# Minibinder variants against a Bacteroidota HIT domain-containing protein

The site on this HIT domain-containing protein from Bacteroidota posed a problem of mixed chemistry: a binder had to cover nonpolar leucine and proline side chains on loops while accommodating nearby lysines, arginines and polar backbone groups.

Target sequence: MERNWKYALLLFVFCSYTFGQSEAYQEKKAEKIAKGSVFTKIINRELPATIVYEDDEIISFVPLRPQAPVHLLIVPKKEIHTINDIAAADASLIGKMHLVAAQLAREKGIAETGYRLAFNTNEDSGQSVFHIHMHLLGGITLGPMVDQTYRNNVEKENKH

Starting 64-residue minibinder: GELEVLEVWEFPGNAFLVISRSKDGKLYLLPYRIPEPIETVRKIAEEEASPENWIKVEERELYG

Co-folded model of the target and the binder:
Amino acid sequence: MERNWKYALLLFVFCSYTFGQSEAYQEKKAEKIAKGSVFTKIINRELPATIVYEDDEIISFVPLRPQAPVHLLIVPKKEIHTINDIAAADASLIGKMHLVAAQLAREKGIAETGYRLAFNTNEDSGQSVFHIHMHLLGGITLGPMVDQTYRNNVEKENKH
Amino acid sequence: GELEVLEVWEFPGNAFLVISRSKDGKLYLLPYRIPEPIETVRKIAEEEASPENWIKVEERELYG
């Protein structure tokens, strides 16, 4: 009885903690989707941006706080909330976004030095604008793909 | 005012974007299109009192 109660309590606490983080993010995500994104306002010219590319389907601009000397957002005009929400019919649009990225990398002089392309999807990636966008980052050594905490913990455990 | 002006960004076409913070730490974007120098736009934004025209954002959104 006492051991089963202790495991039940631990499981309950773990579930509550997990739901609380995920639920808070989902509520904020839903609120932002209902309100509309800042990217839609840029597309509609309701907000200014440093636009570096635009056609009928795609717009690219510099974020207000760049994280690298070359940091561009490549954004479809079609509002798709996350990569999990793309359909098969969107495949050519996603492909075109990568062609635009390669063109912009050439124009910015980083095609040979190297760059990173990334989509952030949901909470663990830090997605905070729910209109899909591809980051193009370069002009500096970009460092590791992710924070080293997981890798460091694996290496520490493997030493013994 | 109700908001503290943090940054003012200038764009082509007499366009500006002001980043402001409320006393409770929330961030807002204030767009302007006005033929004035950036120093004047900052003063206008510092005197702005209407929160209905302000676009609430989270800090993470400024990075993309």
């Amino acid at each position: 009885m006492e051991r089963n109660w202790k495991y039940a309590l631990l499981l309950f606490v773990f579930c509550s903690y997990t739901f609380g983080q995920s639920e808070a993010y989902q509520e904020k995500k839903a609120e932002k989707i209902a309100k509309g994104s800042v990217f839609t306002k840029i597309i509609n010219r309701e907000l200014p941006a440093t636009i570096v590319y635009e056609d009928d389907e795609i717009i690219s601009f510099v974020p207000l706080r760049p994280q690298a000397p070359v940091h561009l957002l490549i954004v479809p005009k079609k509002e798709i909330h996350t990569i999990n929400d793309i359909a098969a019919a969107d495949a050519s649009l996603i492909g075109k976004m990568h062609l635009v990225a390669a063109q912009l990398a050439r124009e910015k002089g980083i095609a040979e030095t190297g760059y990173r392309l990334a989509f952030n999807t949901n909470e663990d990636s830090g997605q905070s604008v729910f209109h899909i966008h591809m980051h193009l980052l370069g002009g500096i050594t970009l460092g590791p793909m992710v924070d080293q905490t997981y890798r460091n913990n694996v290496e520490k455990e493997n030493k013994h | 005012g109700e908001l503290e002006v943090l940054e003012v960004w200038e764009f082509p076409g007499n366009a500006f974007l002001v980043i402001s913070r409320s006393k409770d730490g929330k961030l807002y974007l204030l767009p302007y299109r006005i033929p004035e120098p950036i120093e004047t736009v900052r003063k206008i934004a510092e005197e702005e009192a209407s929160p209905e025209n302000w676009i609430k954002v989270e800090e993470r959104e400024l990075y993309g």

All structures and effects on binding described here came from prediction, not laboratory measurement. Each candidate was made from, and compared with, the reference, meaning the best design up to that point. Residues belong to the binder unless marked as the target's.

1. p.Glu7Gly+p.Phe11Ile altered the first strand, where Glu7 formed a salt bridge with target Arg65 and Phe11 covered target Pro48 and Ala49. The pair appeared to leave predicted affinity far lower. No reliable binding pose emerged, perhaps because both anchors were disturbed together.

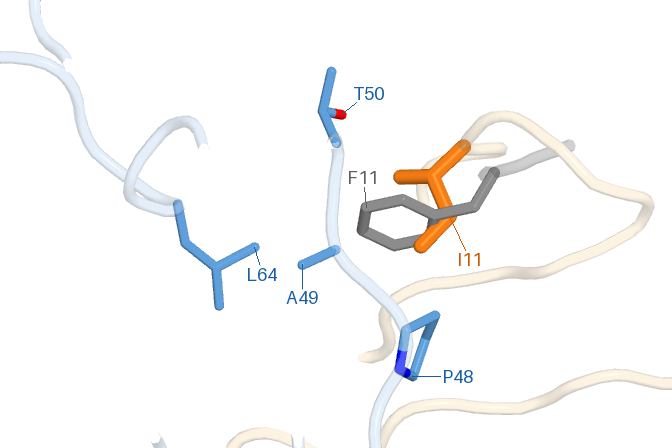
p.Phe11Ile is overlaid on the reference pose near target Pro48, Ala49 and Leu64, with the old side chain gray, the new one orange and target residues blue. These views use one predicted model apiece and draw its polar contacts as dashes; the text goes by what most predictions agree on, which may be fewer bonds.

2. p.Lys56Glu reversed the charge of a loop residue whose backbone hydrogen-bonded to target Lys35. With this mutation, affinity was expected to increase, and the candidate became the reference. The backbone bond persisted, so the gain plausibly came from placing negative charge near a lysine-rich target helix.

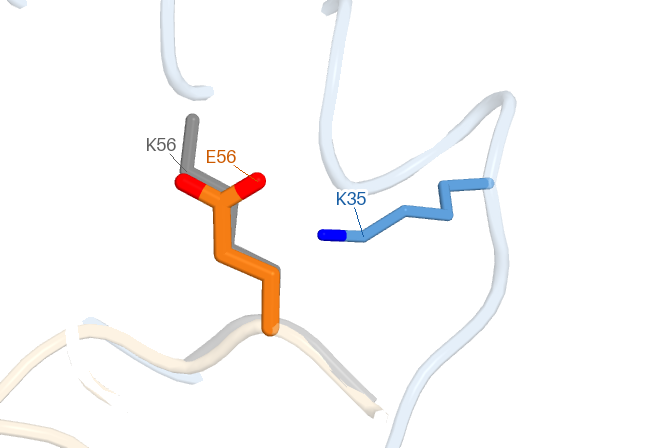
p.Lys56Glu is shown beside target Lys35.

3. p.Arg60Tyr+p.Gly64Val replaced an arginine resting against target Ser128 and the terminal glycine, whose backbone hydrogen-bonded to target His133 and His135. Once both were in the sequence, computed affinity was far lower. Tyr60 still met target Ser128, but Val64 traded the histidine bonds for contact with target Phe39 and Val129. Glu58 lost its salt bridge to target Lys32 and Leu62 its backbone bond to target Leu64, suggesting that added bulk displaced the C-terminal segment.

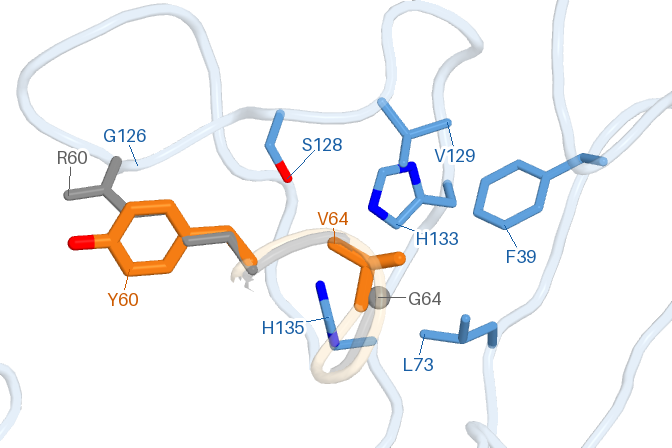
p.Arg60Tyr+p.Gly64Val is shown with target Phe39, Ser128, Val129, His133 and His135.

4. p.Glu36Val changed a loop residue with no lasting target contact. It seemed to leave predicted affinity about where it was, and was not kept. Valine also stayed clear of the target, which probably explained the indifference.

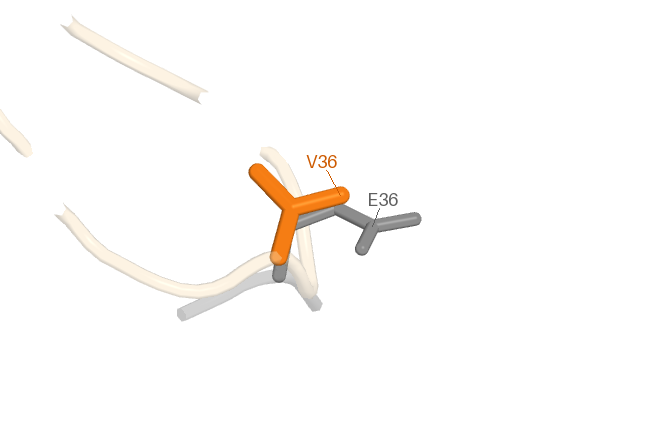
p.Glu36Val is shown with no target residue near enough to draw.

5. p.Phe11Arg+p.Arg60Leu replaced the ring over target Pro48 and Ala49 and the arginine against target Ser128. In that event, affinity was expected to decrease sharply. Leu60 still touched target Ser128 and added a backbone bond to it, while Arg11 hydrogen-bonded to target Thr50. Leu29 took over from Ile19 against target Leu64. A polar bond may have been poor compensation for the ring's nonpolar cover, though neither mutation was isolated.

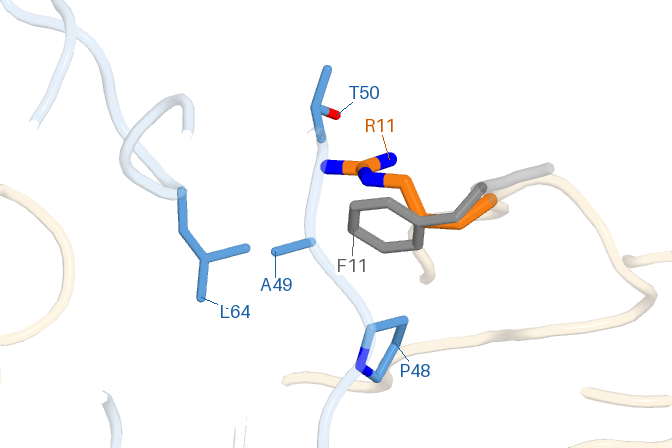
p.Phe11Arg is shown with target Pro48, Ala49 and Thr50.

6. p.Glu7Trp+p.Ala15Ile enlarged the salt-bridge partner of target Arg65 and a small residue against target Pro48. With both in place, modelled affinity was lower. The new side chains lay against the same partners and Trp9 gained a hydrogen bond to the backbone of target Leu64, which Ile19 no longer touched. Lost charge pairing or crowding at position 15 could have been responsible.

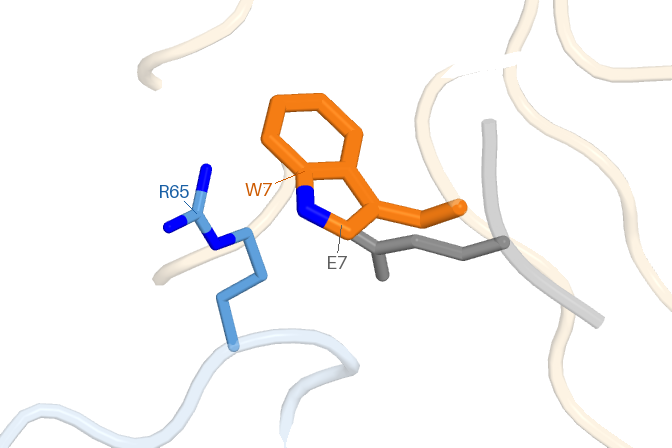
p.Glu7Trp is shown beside target Arg65.

7. p.Leu17Trp enlarged a second-strand residue seated against target Pro48 and Leu64. This appeared to leave predicted affinity much lower. Tryptophan kept those partners, reached target Val38 and Ile42, and hydrogen-bonded to the backbone of target Pro48. These contacts did not explain the loss; the ring may have been too large to fit without strain.

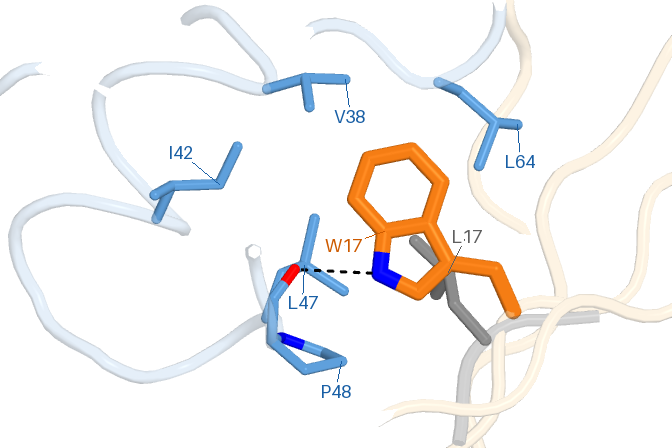
p.Leu17Trp is shown among target Val38, Ile42, Pro48 and Leu64.

8. p.Ile19Val+p.Arg33Trp shortened a residue touching target Leu64 and replaced a third-strand arginine that had no consistent target partner. Given these mutations, affinity was expected to increase, and both joined Glu56 in the reference. Val19 only grazed target Leu64, whereas Trp33 lay across target Glu46, Leu47 and Pro48. Covering that loop was the likelier benefit, although the pairing left this unproven.

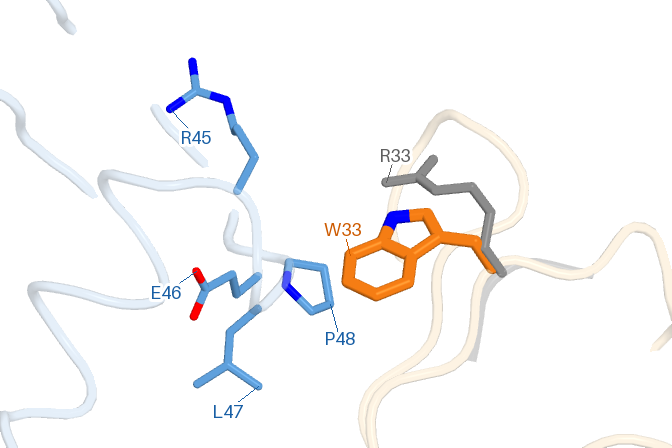
p.Arg33Trp is shown with target Arg45, Glu46, Leu47 and Pro48.

9. p.Phe11Met+p.Glu61Gln changed the ring on target Pro48 and Ala49 and neutralised the salt-bridge partner of target Lys32. Once they were introduced, computed affinity was lower. Met11 retained the ring's partners, and Gln61 stayed against target Ser128 and Val129, hydrogen-bonding to the serine's backbone. Pro31 reached target Pro48 and Tyr63 bonded to target Arg65, apparently too little to offset the missing charge or ring.

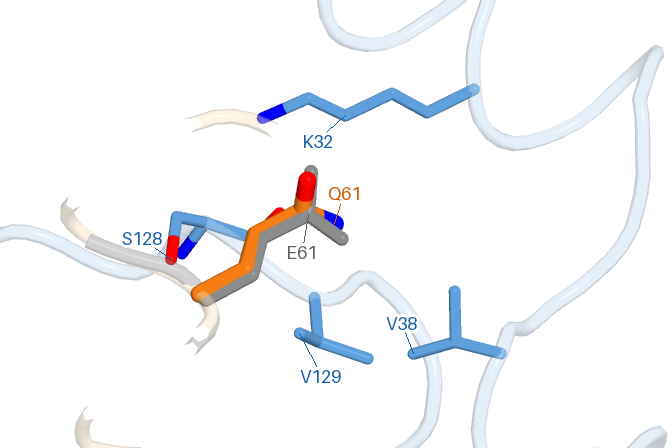
p.Glu61Gln is shown with target Lys32, Ser128 and Val129.

10. p.Leu62Lys replaced a second-helix leucine that leaned on target Arg65 and made backbone-to-backbone hydrogen bonds with target Leu64 and Arg65. It seemed to leave predicted affinity far lower. The binder could no longer be placed with confidence, plausibly because a positive charge now faced the target's arginine.

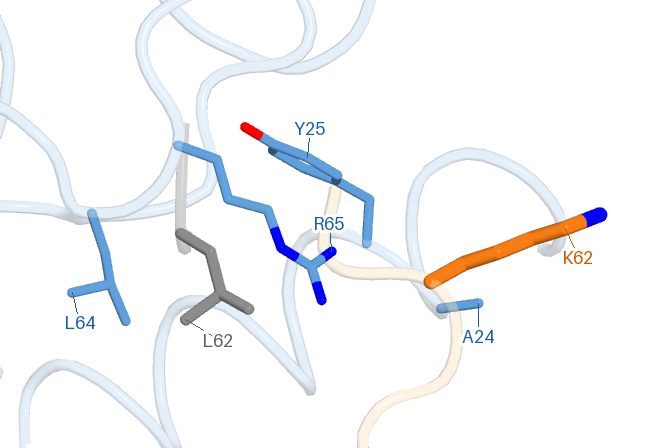
p.Leu62Lys is overlaid on the reference pose near target Ala24, Tyr25, Leu64 and Arg65.

11. p.Phe11Thr+p.Glu56Asp shrank the residue covering target Pro48 and Ala49 and a glutamate that by then only brushed target Lys35. With this pair, affinity was expected to decrease greatly. Asp56 gained a salt bridge and backbone bond to target Lys35, while Pro12 reached target Thr50 and Pro31 target Pro48. Thr11, however, touched only target Ala49, again suggesting that this position needed a large nonpolar group.

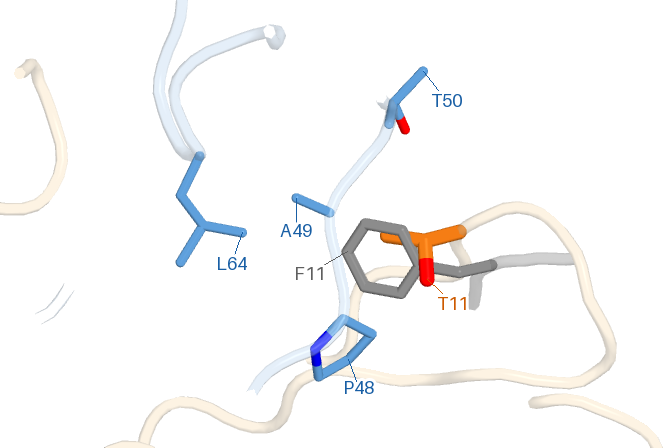
p.Phe11Thr is shown with target Pro48, Ala49 and Thr50.

12. p.Arg60Asn+p.Tyr63Gln replaced an arginine that touched target Ser128 and bonded to the backbone of target Gly126, and a tyrosine against target Arg65 and Gln67. Once both were present, modelled affinity was essentially unchanged, and the reference stood. Asn60 made a backbone bond to target Ser128, Gln63 kept the tyrosine's partners and hydrogen-bonded to target Gln67, and Leu62 settled against target Leu64. This polar region apparently accepted alternative hydrogen bonds.

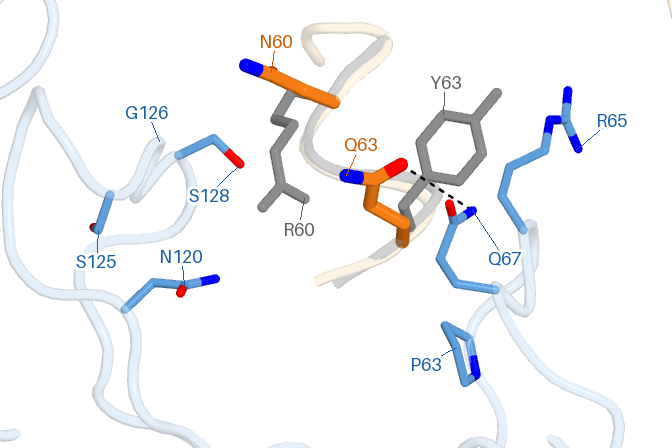
p.Arg60Asn+p.Tyr63Gln is shown with target Arg65, Gln67, Gly126 and Ser128.

13. p.Ala15Ser+p.Pro31Gln put polar groups where alanine met target Pro48 and proline met target Leu47. This appeared to leave predicted affinity much lower. Gln31 shifted to target Pro48, which Ser15 scarcely reached, and Trp33 lost its hold on that loop. The added polarity probably unsettled the whole nonpolar cluster.

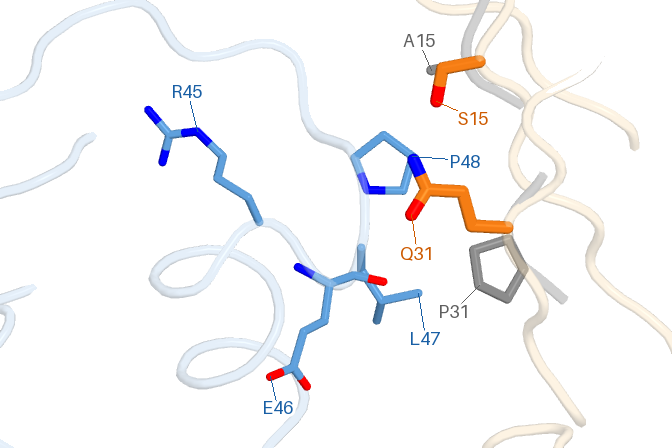
p.Ala15Ser+p.Pro31Gln is shown with target Glu46, Leu47 and Pro48.

14. p.Trp33Tyr+p.Glu59Met changed the ring spanning target Glu46 to Pro48 and another salt-bridge partner of target Arg65. In this case, affinity was expected to decrease steeply. Tyr33 only hydrogen-bonded to the backbone of target Glu46, and Met59 touched target Arg65 without pairing its charge. Either loss could have mattered.

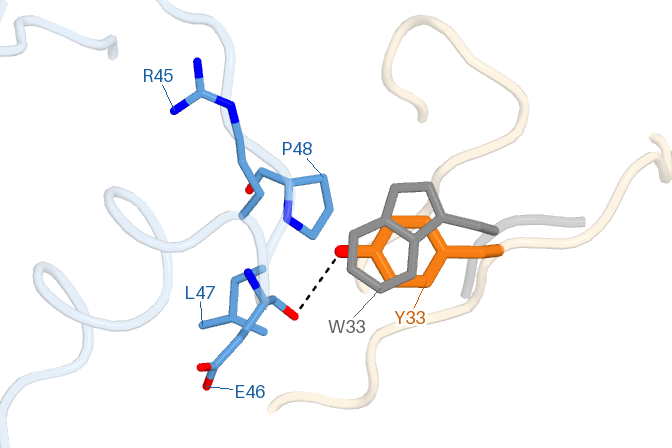
p.Trp33Tyr is shown with target Glu46, Leu47 and Pro48.

15. p.Val19Leu+p.Trp54Ser lengthened the valine grazing target Leu64 and removed a loop tryptophan with no persistent target contact. Once both were in the sequence, computed affinity was higher, and the candidate became the reference. Leu19 merely brushed target Arg65 and Ser54 found no stable partner, but Leu29 now touched target Leu64 and Trp9 hydrogen-bonded to that residue's backbone. The benefit may have been indirect, through better seating of the sheet.

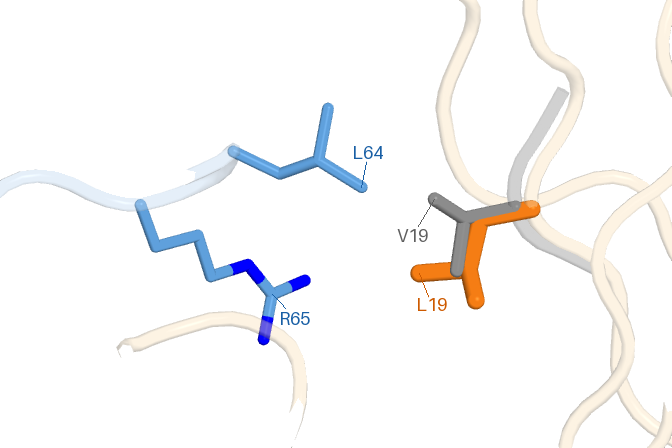
p.Val19Leu is shown with target Leu64 and Arg65.

16. p.Leu62Arg+p.Gly64Ala replaced the leucine backbone-bonded to target Leu64 and Arg65, and a glycine in glancing contact with target residues including Phe39, Leu73 and His133. With these mutations, affinity was expected to decrease sharply. Arg62 lay close to target Arg65 without the backbone bonds, and Ala64 met target Leu73. Contacts around target Leu64 rearranged, Trp33 left target Glu46, and Arg60 lost its bond to target Gly126. Charge repulsion was a likely contributor, consistent with candidate 10.

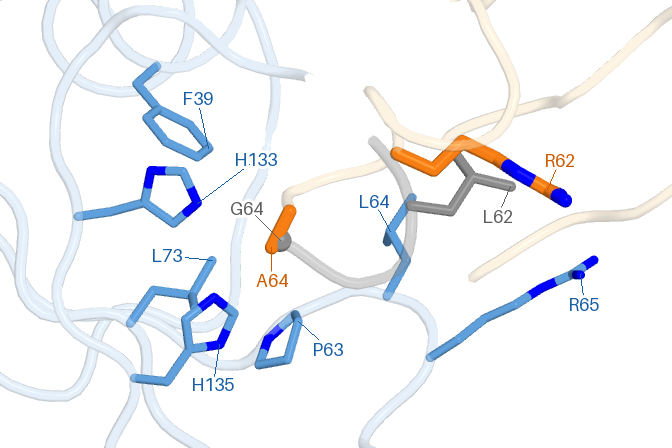
p.Leu62Arg+p.Gly64Ala is shown with target Phe39, Leu64, Arg65 and Leu73.

The best design overall was candidate 15, carrying p.Ile19Leu+p.Arg33Trp+p.Trp54Ser+p.Lys56Glu relative to the start. It was predicted to bind far better than the starting design, with a confidently modelled interface.

Final sequence: GELEVLEVWEFPGNAFLVLSRSKDGKLYLLPYWIPEPIETVRKIAEEEASPENSIEVEERELYG

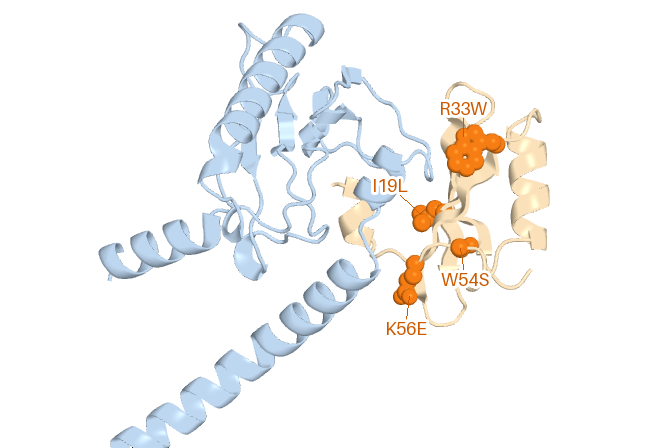
The whole final complex is shown with the target pale blue, the binder pale orange and side chains that differ from the start as orange spheres.

The predictions favored a nonpolar sheet face over target Leu47, Pro48 and Leu64: large aromatics at positions 9, 11 and 33, compact Ala15 and Pro31, and leucines at 17 and 29. They also favored acidic partners for the target's basic residues, with Glu7 and Glu59 at target Arg65, Glu58 at target Lys28 and Lys32, Glu61 at target Lys32, and Glu56 near target Lys35. Uncharged Leu62 supplied backbone pairing, while positions 60 and 63 together tolerated polar amides. The clearest things to avoid were tryptophan at 17 and positive charge at 62. On the weaker evidence of paired mutations, the predictions also disfavored replacing Phe11 or Trp33, making 15 and 31 polar, removing salt bridges and enlarging Gly64.